Interviewer: The target is a thioesterase superfamily protein from Natrialbaceae.

Target sequence: MDEDSSGGEETSVGFTPRGSESEIVDQLNAHVREHEFLAELGFAVETIEDGRLRASVPHDEKYANPGMGGRLHGGIVVSALDSVMGFTLMAALGRTETRKVGPTVNLTTNFVSSADEALDATGEIVRIGSSTAVVDGELRGRDSDRVIATGQGVWRVYDDSER

Starting minibinder: GPYSEEDAEEVLDIVLAFHKRLIAILEAQGADEDDLEIAKAQYNYLLKLRPIYVEALVEAESEEEADAILDDYANSTRQFRN

In silico complex, binder last:
């Protein structure tokens, strides 16, 4: 299997939200609506708080493995983690800095447990350095509060004058 | 290069902390003992590799080289996945 860490590129390419937290939430959700897959998933950014972003994914049986008791497909889990982490970095840079998110350096995920419920996704800035940033991500079941999956990603960070 | 020794140590410790948190999550949620054993093995392996990767990051001559080294560290635990 070719585990390409570039799955998050579609959510971050050419998109740089700016402004207040509420303006960035609106821009991220508008961006979600332009991304057919994220929109289909029902991914929605809820809040941004000082380097932490919360999002939701509603429960939908059509994204589960039919023969696996309603477990979510691994690709959906990875996509939700990648999006919440990438959006967290975009939001952090958009509130306080002129720098922009570059390409994904790597993305690591751990599948912890299954879920048959809506998900709460969180992203948290761990470090923003001079040229890279590290973000942690987590999916929890909304009703159970069980951790479904964890993620950690590394992104390149560019000054506005860089290409 | 792109990393001072302090920066290299910091970023590798962030990767280690991510794996250590996984162990805590698995313990708290009553995960299968095999899954917990794998997570512990992954963490201990990264601990063993840490000094080598600190040196490699410090010696990297470009951002591209440093990115590859960090990616290699983070993915070095693939051998423990099923």
């Amino acid at each position: 299997m070719d585990e390409d860490s570039s799955g998050g590129e579609e959510t971050s390419v050419g998109f740089t939200p700016r402004g207040s937290e509420s303006e960035i939430v609106d821009q991220l959700n508008a961006h979600v609506r332009e991304h057919e897959f994220l929109a289909e998933l029902g991914f929605a950014v809820e809040t941004i708080e000082d380097g932490r972003l919360r999002a939701s994914v509603p429960h939908d049986e059509k994204y589960a493995n039919p023969g696996m008791g309603g477990r979510l497909h691994g690709g959906i889990v990875v996509s939700a983690l990648d999006s919440v982490m990438g959006f967290t970095l975009m939001a952090a840079l958009g509130r306080t800095e002129t720098r922009k998110v570059g390409p994904t350096v790597n993305l690591t995920t751990n599948f912890v447990s299954s879920a048959d419920e809506a998900l709460d996704a969180t992203g948290e800035i761990v470090r923003i350095g001079s040229s890279t940033a590290v973000v942690d991500g987590e999916l929890r079941g909304r009703d159970s509060d069980r951790v479904i999956a964890t993620g950690q990603g590394v992104w390149r960070v560019y000054d506005d004058s860089e290409r | 290069g792109p990393y001072s020794e302090e920066d290299a140590e910091e970023v590798l410790d962030i990767v280690l902390a991510f794996h250590k948190r996984l162990i805590a999550i698995l313990e708290a949620q009553g995960a299968d003992e095999d899954d917990l054993e794998i997570a512990k093995a992954q963490y201990n392996y990264l601990l063993k590799l840490r000094p080598i990767y600190v040196e490699a990051l410090v010696e990297a001559e470009s951002e591209e080289e440093a990115d590859a080294i960090l990616d290699d560290y983070a993915n070095s635990t693939r051998q423990f996945r099923n």

Designer: The structures and binding effects here are all computed predictions, and none has been measured in an experiment.

Interviewer: What does L22I/D71N do to the binder?

Designer: It is predicted to bind more weakly than the starting design. In helix 1, isoleucine 22 rests against target N110 as leucine does. In helix 3, asparagine 71 keeps the aspartate's contact with target N106 and adds a hydrogen bond. These contacts don't explain the loss, and neither mutation can be blamed separately.

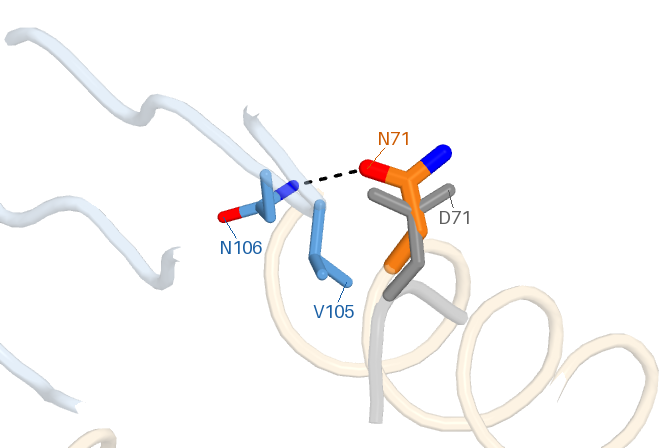
Binder mutation D71N beside target V105 and N106, with the old side chain gray, the new one orange and target residues blue. Throughout, dashed lines are the polar contacts of just the one model drawn; the text counts only contacts that most of the models share.

Interviewer: And L22V by itself?

Designer: That is a predicted loss. Valine still meets target N110, but it is shorter than leucine and branches next to the backbone, which may suit both the contact and the helix less well.

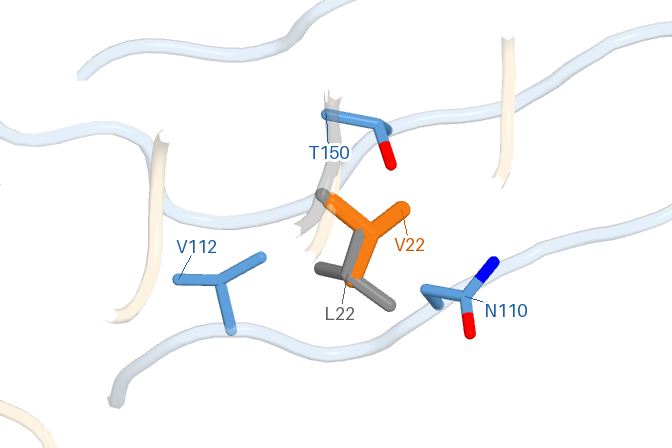
Binder mutation L22V with target N110, V112 and T150.

Interviewer: How does L22M compare?

Designer: It is predicted to be damaging, although methionine keeps target N110 and extends to V112. Perhaps the extra reach doesn't repay the cost of ordering a flexible side chain. The starting design remains the incumbent.

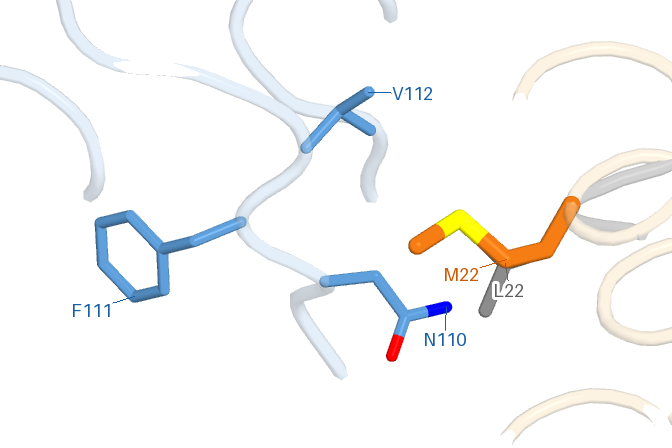
Binder mutation L22M with target N110, F111 and V112.

Interviewer: What about I14L, also in helix 1?

Designer: This design is predicted to bind more tightly and becomes the incumbent. Both residues lie against target V126, R127 and V134, with a backbone hydrogen bond to Q152. Since the partners are unchanged, the explanation may be shape, or leucine's greater ease in a helix.

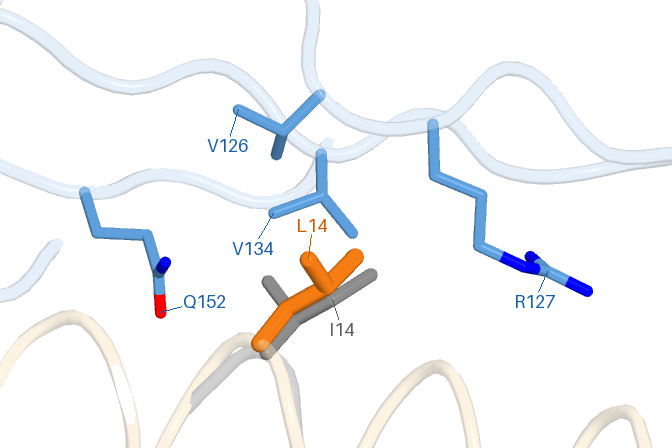
Binder mutation I14L with target V126, R127, V134 and Q152.

Interviewer: What happens with F18E?

Designer: The prediction is a large loss. The phenylalanine ring spreads across target T108, N110, T150, G151 and Q152. Glutamate keeps Q152 and hydrogen-bonds to T150, but gives up the rest and brings its negative charge near target D136. Binder R21 picks up contacts with target D136, T150 and G151, which fail to compensate. The lack of a side chain at G151 probably leaves a hollow that a flat ring fills well.

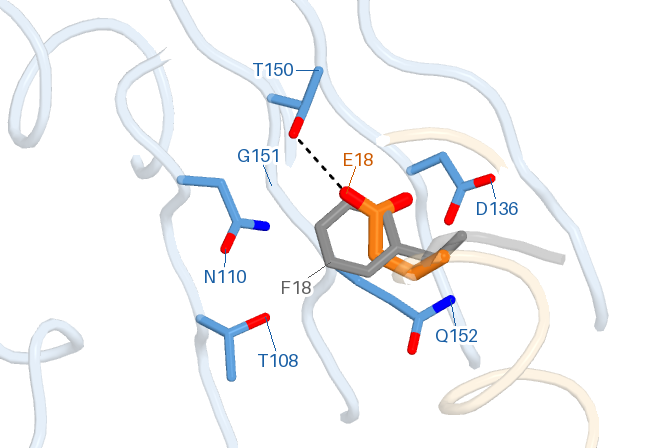
Binder mutation F18E with target T108, N110, D136, T150, G151 and Q152.

Interviewer: How does L14A/D71S fare?

Designer: It gives a predicted gain, and both mutations carry forward. Alanine 14 lets go of target V126 and R127 but retains V134 and the backbone hydrogen bond to Q152. Serine 71 hydrogen-bonds to target N106, where aspartate only makes contact. Smaller side chains might let the helices settle closer to the target's strands, though the credit can't be divided.

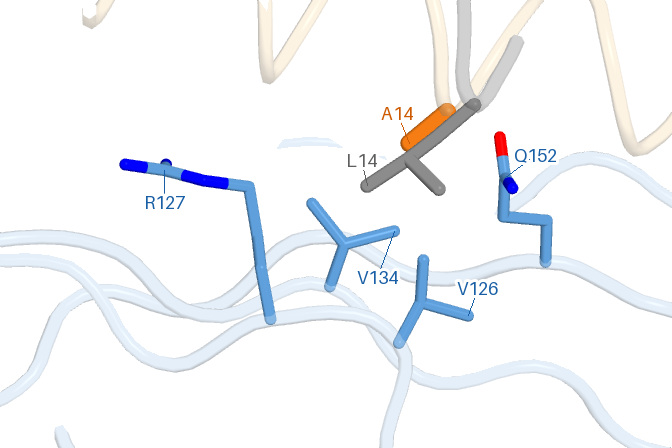
Binder mutation L14A with target V126, R127, V134 and Q152.

Interviewer: Take A14S/A74V next.

Designer: The pair is predicted to bind more weakly. Serine 14 loses alanine's hold on target V134 and Q152, and only grazes V126 and Q152. In helix 3, alanine 74 skims target N106 and T108, whereas valine presses against V134, Q152 and V154. Binder F18 also loses target T108, and binder D67 its salt bridge to target R156. Either the polar serine or the bulkier valine could be unsettling the fit.

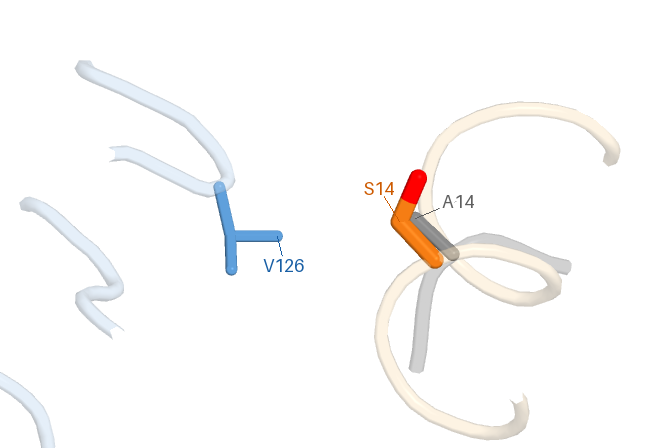
Binder mutation A14S near target V126, with the old binder laid onto the new pose.

Interviewer: And F18Q/Q29N?

Designer: That is predicted to be severely damaging. The incumbent has F18 over the patch around target G151, while binder Q29 contacts target R146 and V147 and hydrogen-bonds to the V147 backbone. The mutant can't be placed reliably, so its contacts are unknown. Losing the ring is a plausible cause, given F18E, but shortening residue 29 may contribute.

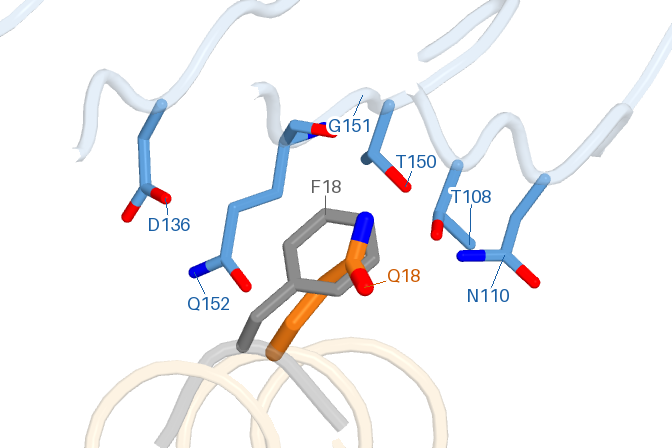
Binder mutation F18Q with target T108, N110, D136, T150, G151 and Q152.

Interviewer: What does Y3E do?

Designer: It is predicted to be advantageous, making this the new incumbent. The tyrosine, in the binder's opening loop, only brushes target T132. Glutamate forms a salt bridge with target R156, so the gain probably comes from trading a marginal contact for a complementary charge.

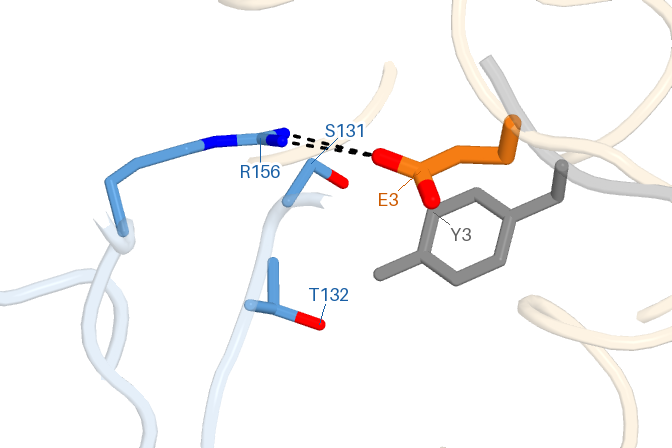
Binder mutation Y3E with target S131, T132 and R156.

Interviewer: What comes of A14V/L70F?

Designer: This design is predicted to bind much more weakly. Valine 14 keeps alanine's contacts and adds target V126, while phenylalanine 70, in helix 3, meets target V154 as leucine does. Elsewhere, binder E3 loses its salt bridge to target R156, binder D7 its salt bridge to target R127, and binder E10 its packing against R127. Added bulk may shift the binder away from those arginines, though either mutation could be responsible.

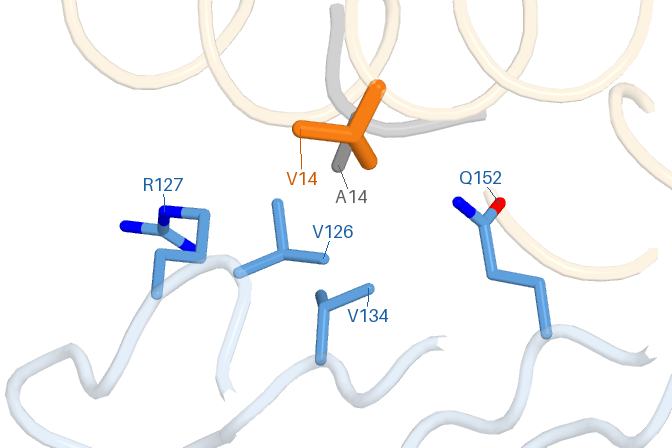
Binder mutation A14V with target V126, R127, V134 and Q152.

Interviewer: How about N75T, in helix 3?

Designer: A predicted loss. Asparagine hydrogen-bonds to target N106, which the shorter threonine hardly reaches. Binder A74 moves against N106, but binder S71 loses its own hydrogen bond there. That target amide seems to need well-placed polar partners.

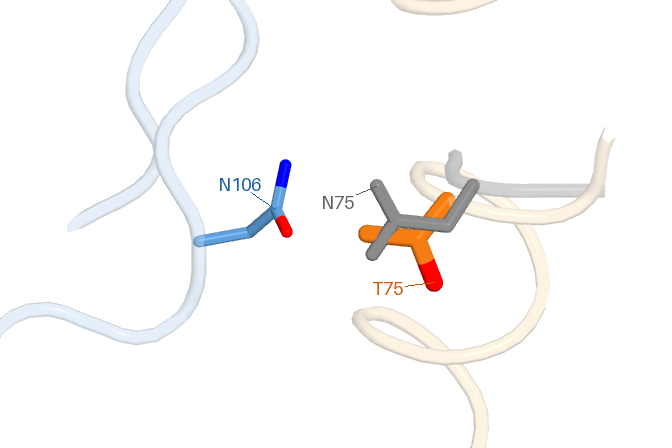
Binder mutation N75T with target N106.

Interviewer: And N75V?

Designer: It is also predicted to bind more weakly. Valine touches target N106, but its side chain cannot hydrogen-bond. Binder T77 gains contact with target F111, and binder R78 forms backbone hydrogen bonds with target T109 and F111, while binder F18 loses target N110. Both replacements give up asparagine's bond to N106, a likely shared cause.

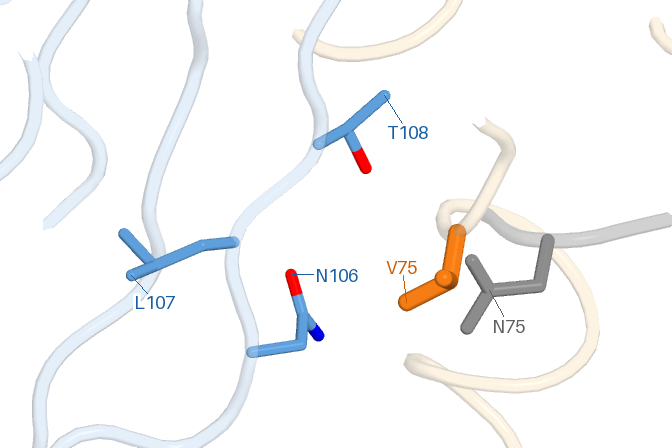
Binder mutation N75V with target N106, L107 and T108.

Interviewer: What is the result for L26S/L70Q?

Designer: Together they are predicted to be damaging. Leucine 26, in helix 1, has only a glancing contact with target V112, and serine has no lasting one. Glutamine 70 largely gives up leucine's packing against target V154. Binder E3 also loses target R156, and binder A14 loses target V134. A polar group probably suits V154 poorly, but its effect isn't isolated.

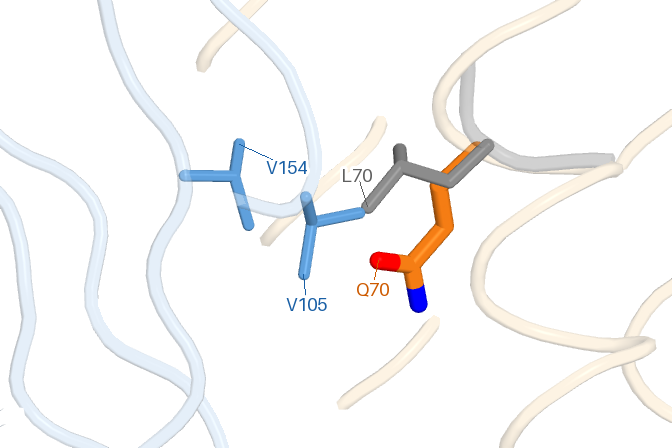
Binder mutation L70Q with target V105 and V154.

Interviewer: What about A74K?

Designer: The prediction is weaker binding. Where alanine only skims the surface, lysine lies against target N106 and V154 and hydrogen-bonds to T108 and Q152. However, binder E3 loses its salt bridge to target R156, and binder N75 its hydrogen bond to target N106. As with valine here, new local contacts accompany losses elsewhere, suggesting there is little spare room.

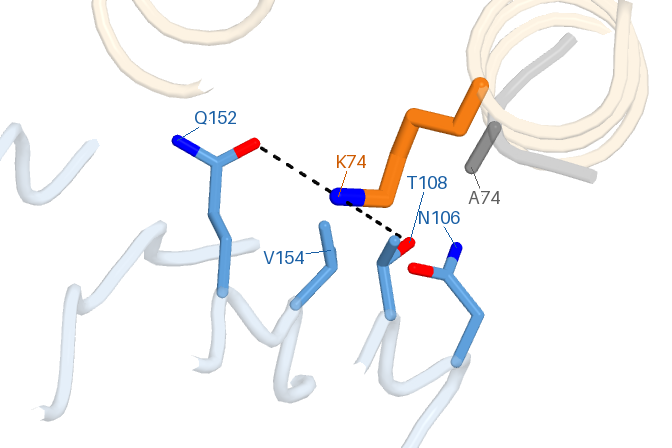
Binder mutation A74K with target N106, T108, Q152 and V154.

Interviewer: How does F18E/S71D turn out?

Designer: It brings a large predicted loss. Glutamate 18 again replaces the ring's broad contact with a hydrogen bond to target T150, contact with Q152 and a like charge near D136. Aspartate 71 touches target N106 without serine's hydrogen bond, and binder L70 loses target V154. F18E alone is very costly in the earlier design, so it probably dominates here.

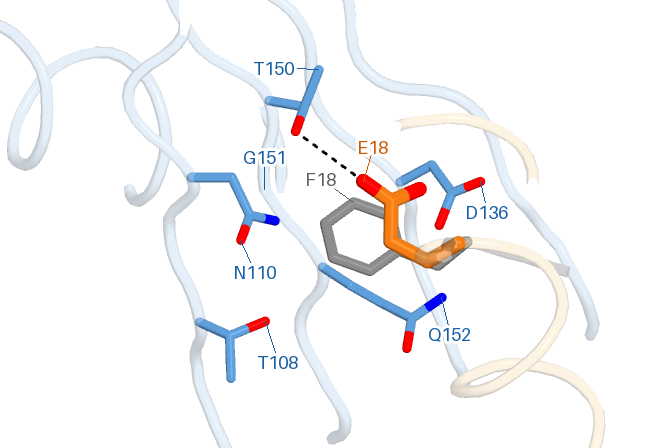
Binder mutation F18E with target T108, N110, D136, T150, G151 and Q152.

Interviewer: And V11T/R78D?

Designer: This design is predicted to bind more tightly and takes over as the incumbent. In helix 1, valine 11 leans on target R127, whereas the similarly shaped threonine hydrogen-bonds to it. Residue 78, in a loop, has no persistent target contact as either arginine or aspartate. The hydrogen bond is the visible candidate, but the charge reversal could act indirectly.

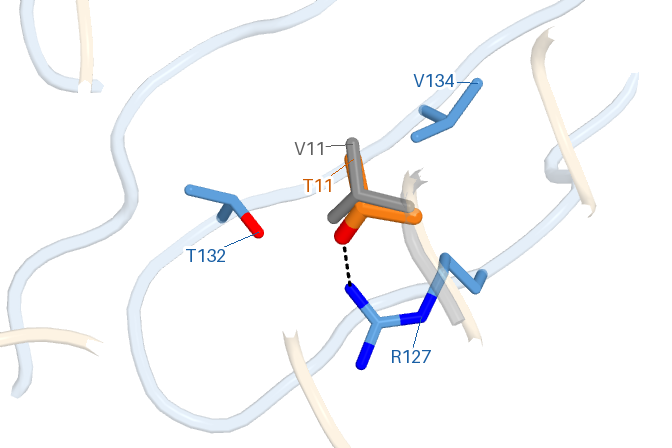
Binder mutation V11T with target R127, T132 and V134.

Interviewer: What does L22N do?

Designer: It is predicted to be tolerated, with about the same binding, so the incumbent stays. Asparagine keeps leucine's contact with target N110 and adds a hydrogen bond to T150. It branches at the same point as leucine, unlike isoleucine, valine or methionine, so shape may matter more here than hydrophobicity.

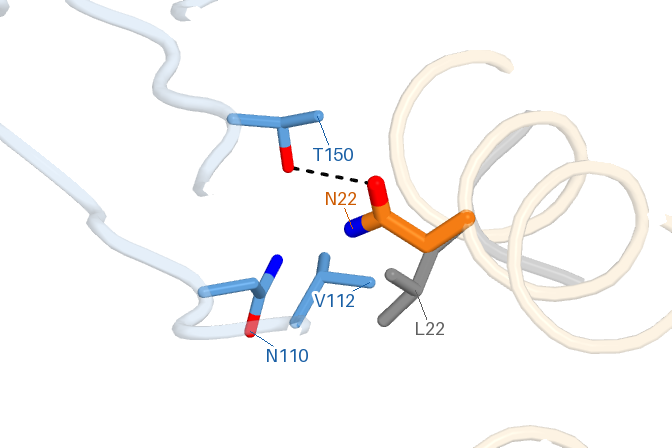
Binder mutation L22N with target N110, V112 and T150.

Interviewer: Which design is best overall?

Designer: The one carrying Y3E/V11T/I14A/D71S/R78D, which is predicted to bind far more tightly than the start and has a confidently modelled interface.

Final sequence: GPESEEDAEETLDAVLAFHKRLIAILEAQGADEDDLEIAKAQYNYLLKLRPIYVEALVEAESEEEADAILSDYANSTDQFRN

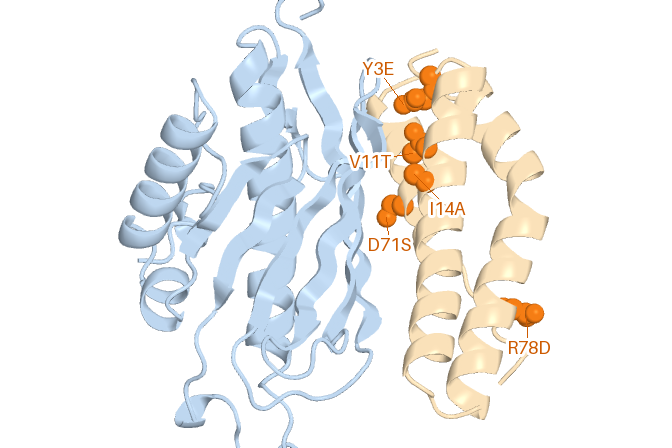
The final complex, with the target pale blue, the binder pale orange and side chains that differ from the start shown as orange spheres.

Interviewer: What does this target want from a binder?

Designer: The predictions favor two helices lying across its strands, with binder F18 covering the patch around target G151. Hydrophobic support comes from binder A14 against target V134, L70 against target V105 and V154, and I25 against target V147, whose backbone also bonds to binder Q29. Those last two binder positions are never varied alone. Binder position 22 does best with leucine or asparagine.

Around that core, the predictions favor acidic and hydrogen-bonding partners. Target R156 pairs with binder E3 and D67, with binder E63 alongside. Target R127 engages binder D7, E10 and T11, and target N106 bonds to binder S71 and N75.

They disfavor replacing the ring at binder position 18, especially with an acid near target D136, enlarging A74, or putting threonine or valine at 75. Paired mutations also suggest caution with serine or valine at 14 and with replacing L70. Extra contacts at one position often come with a predicted loss when established ones elsewhere give way.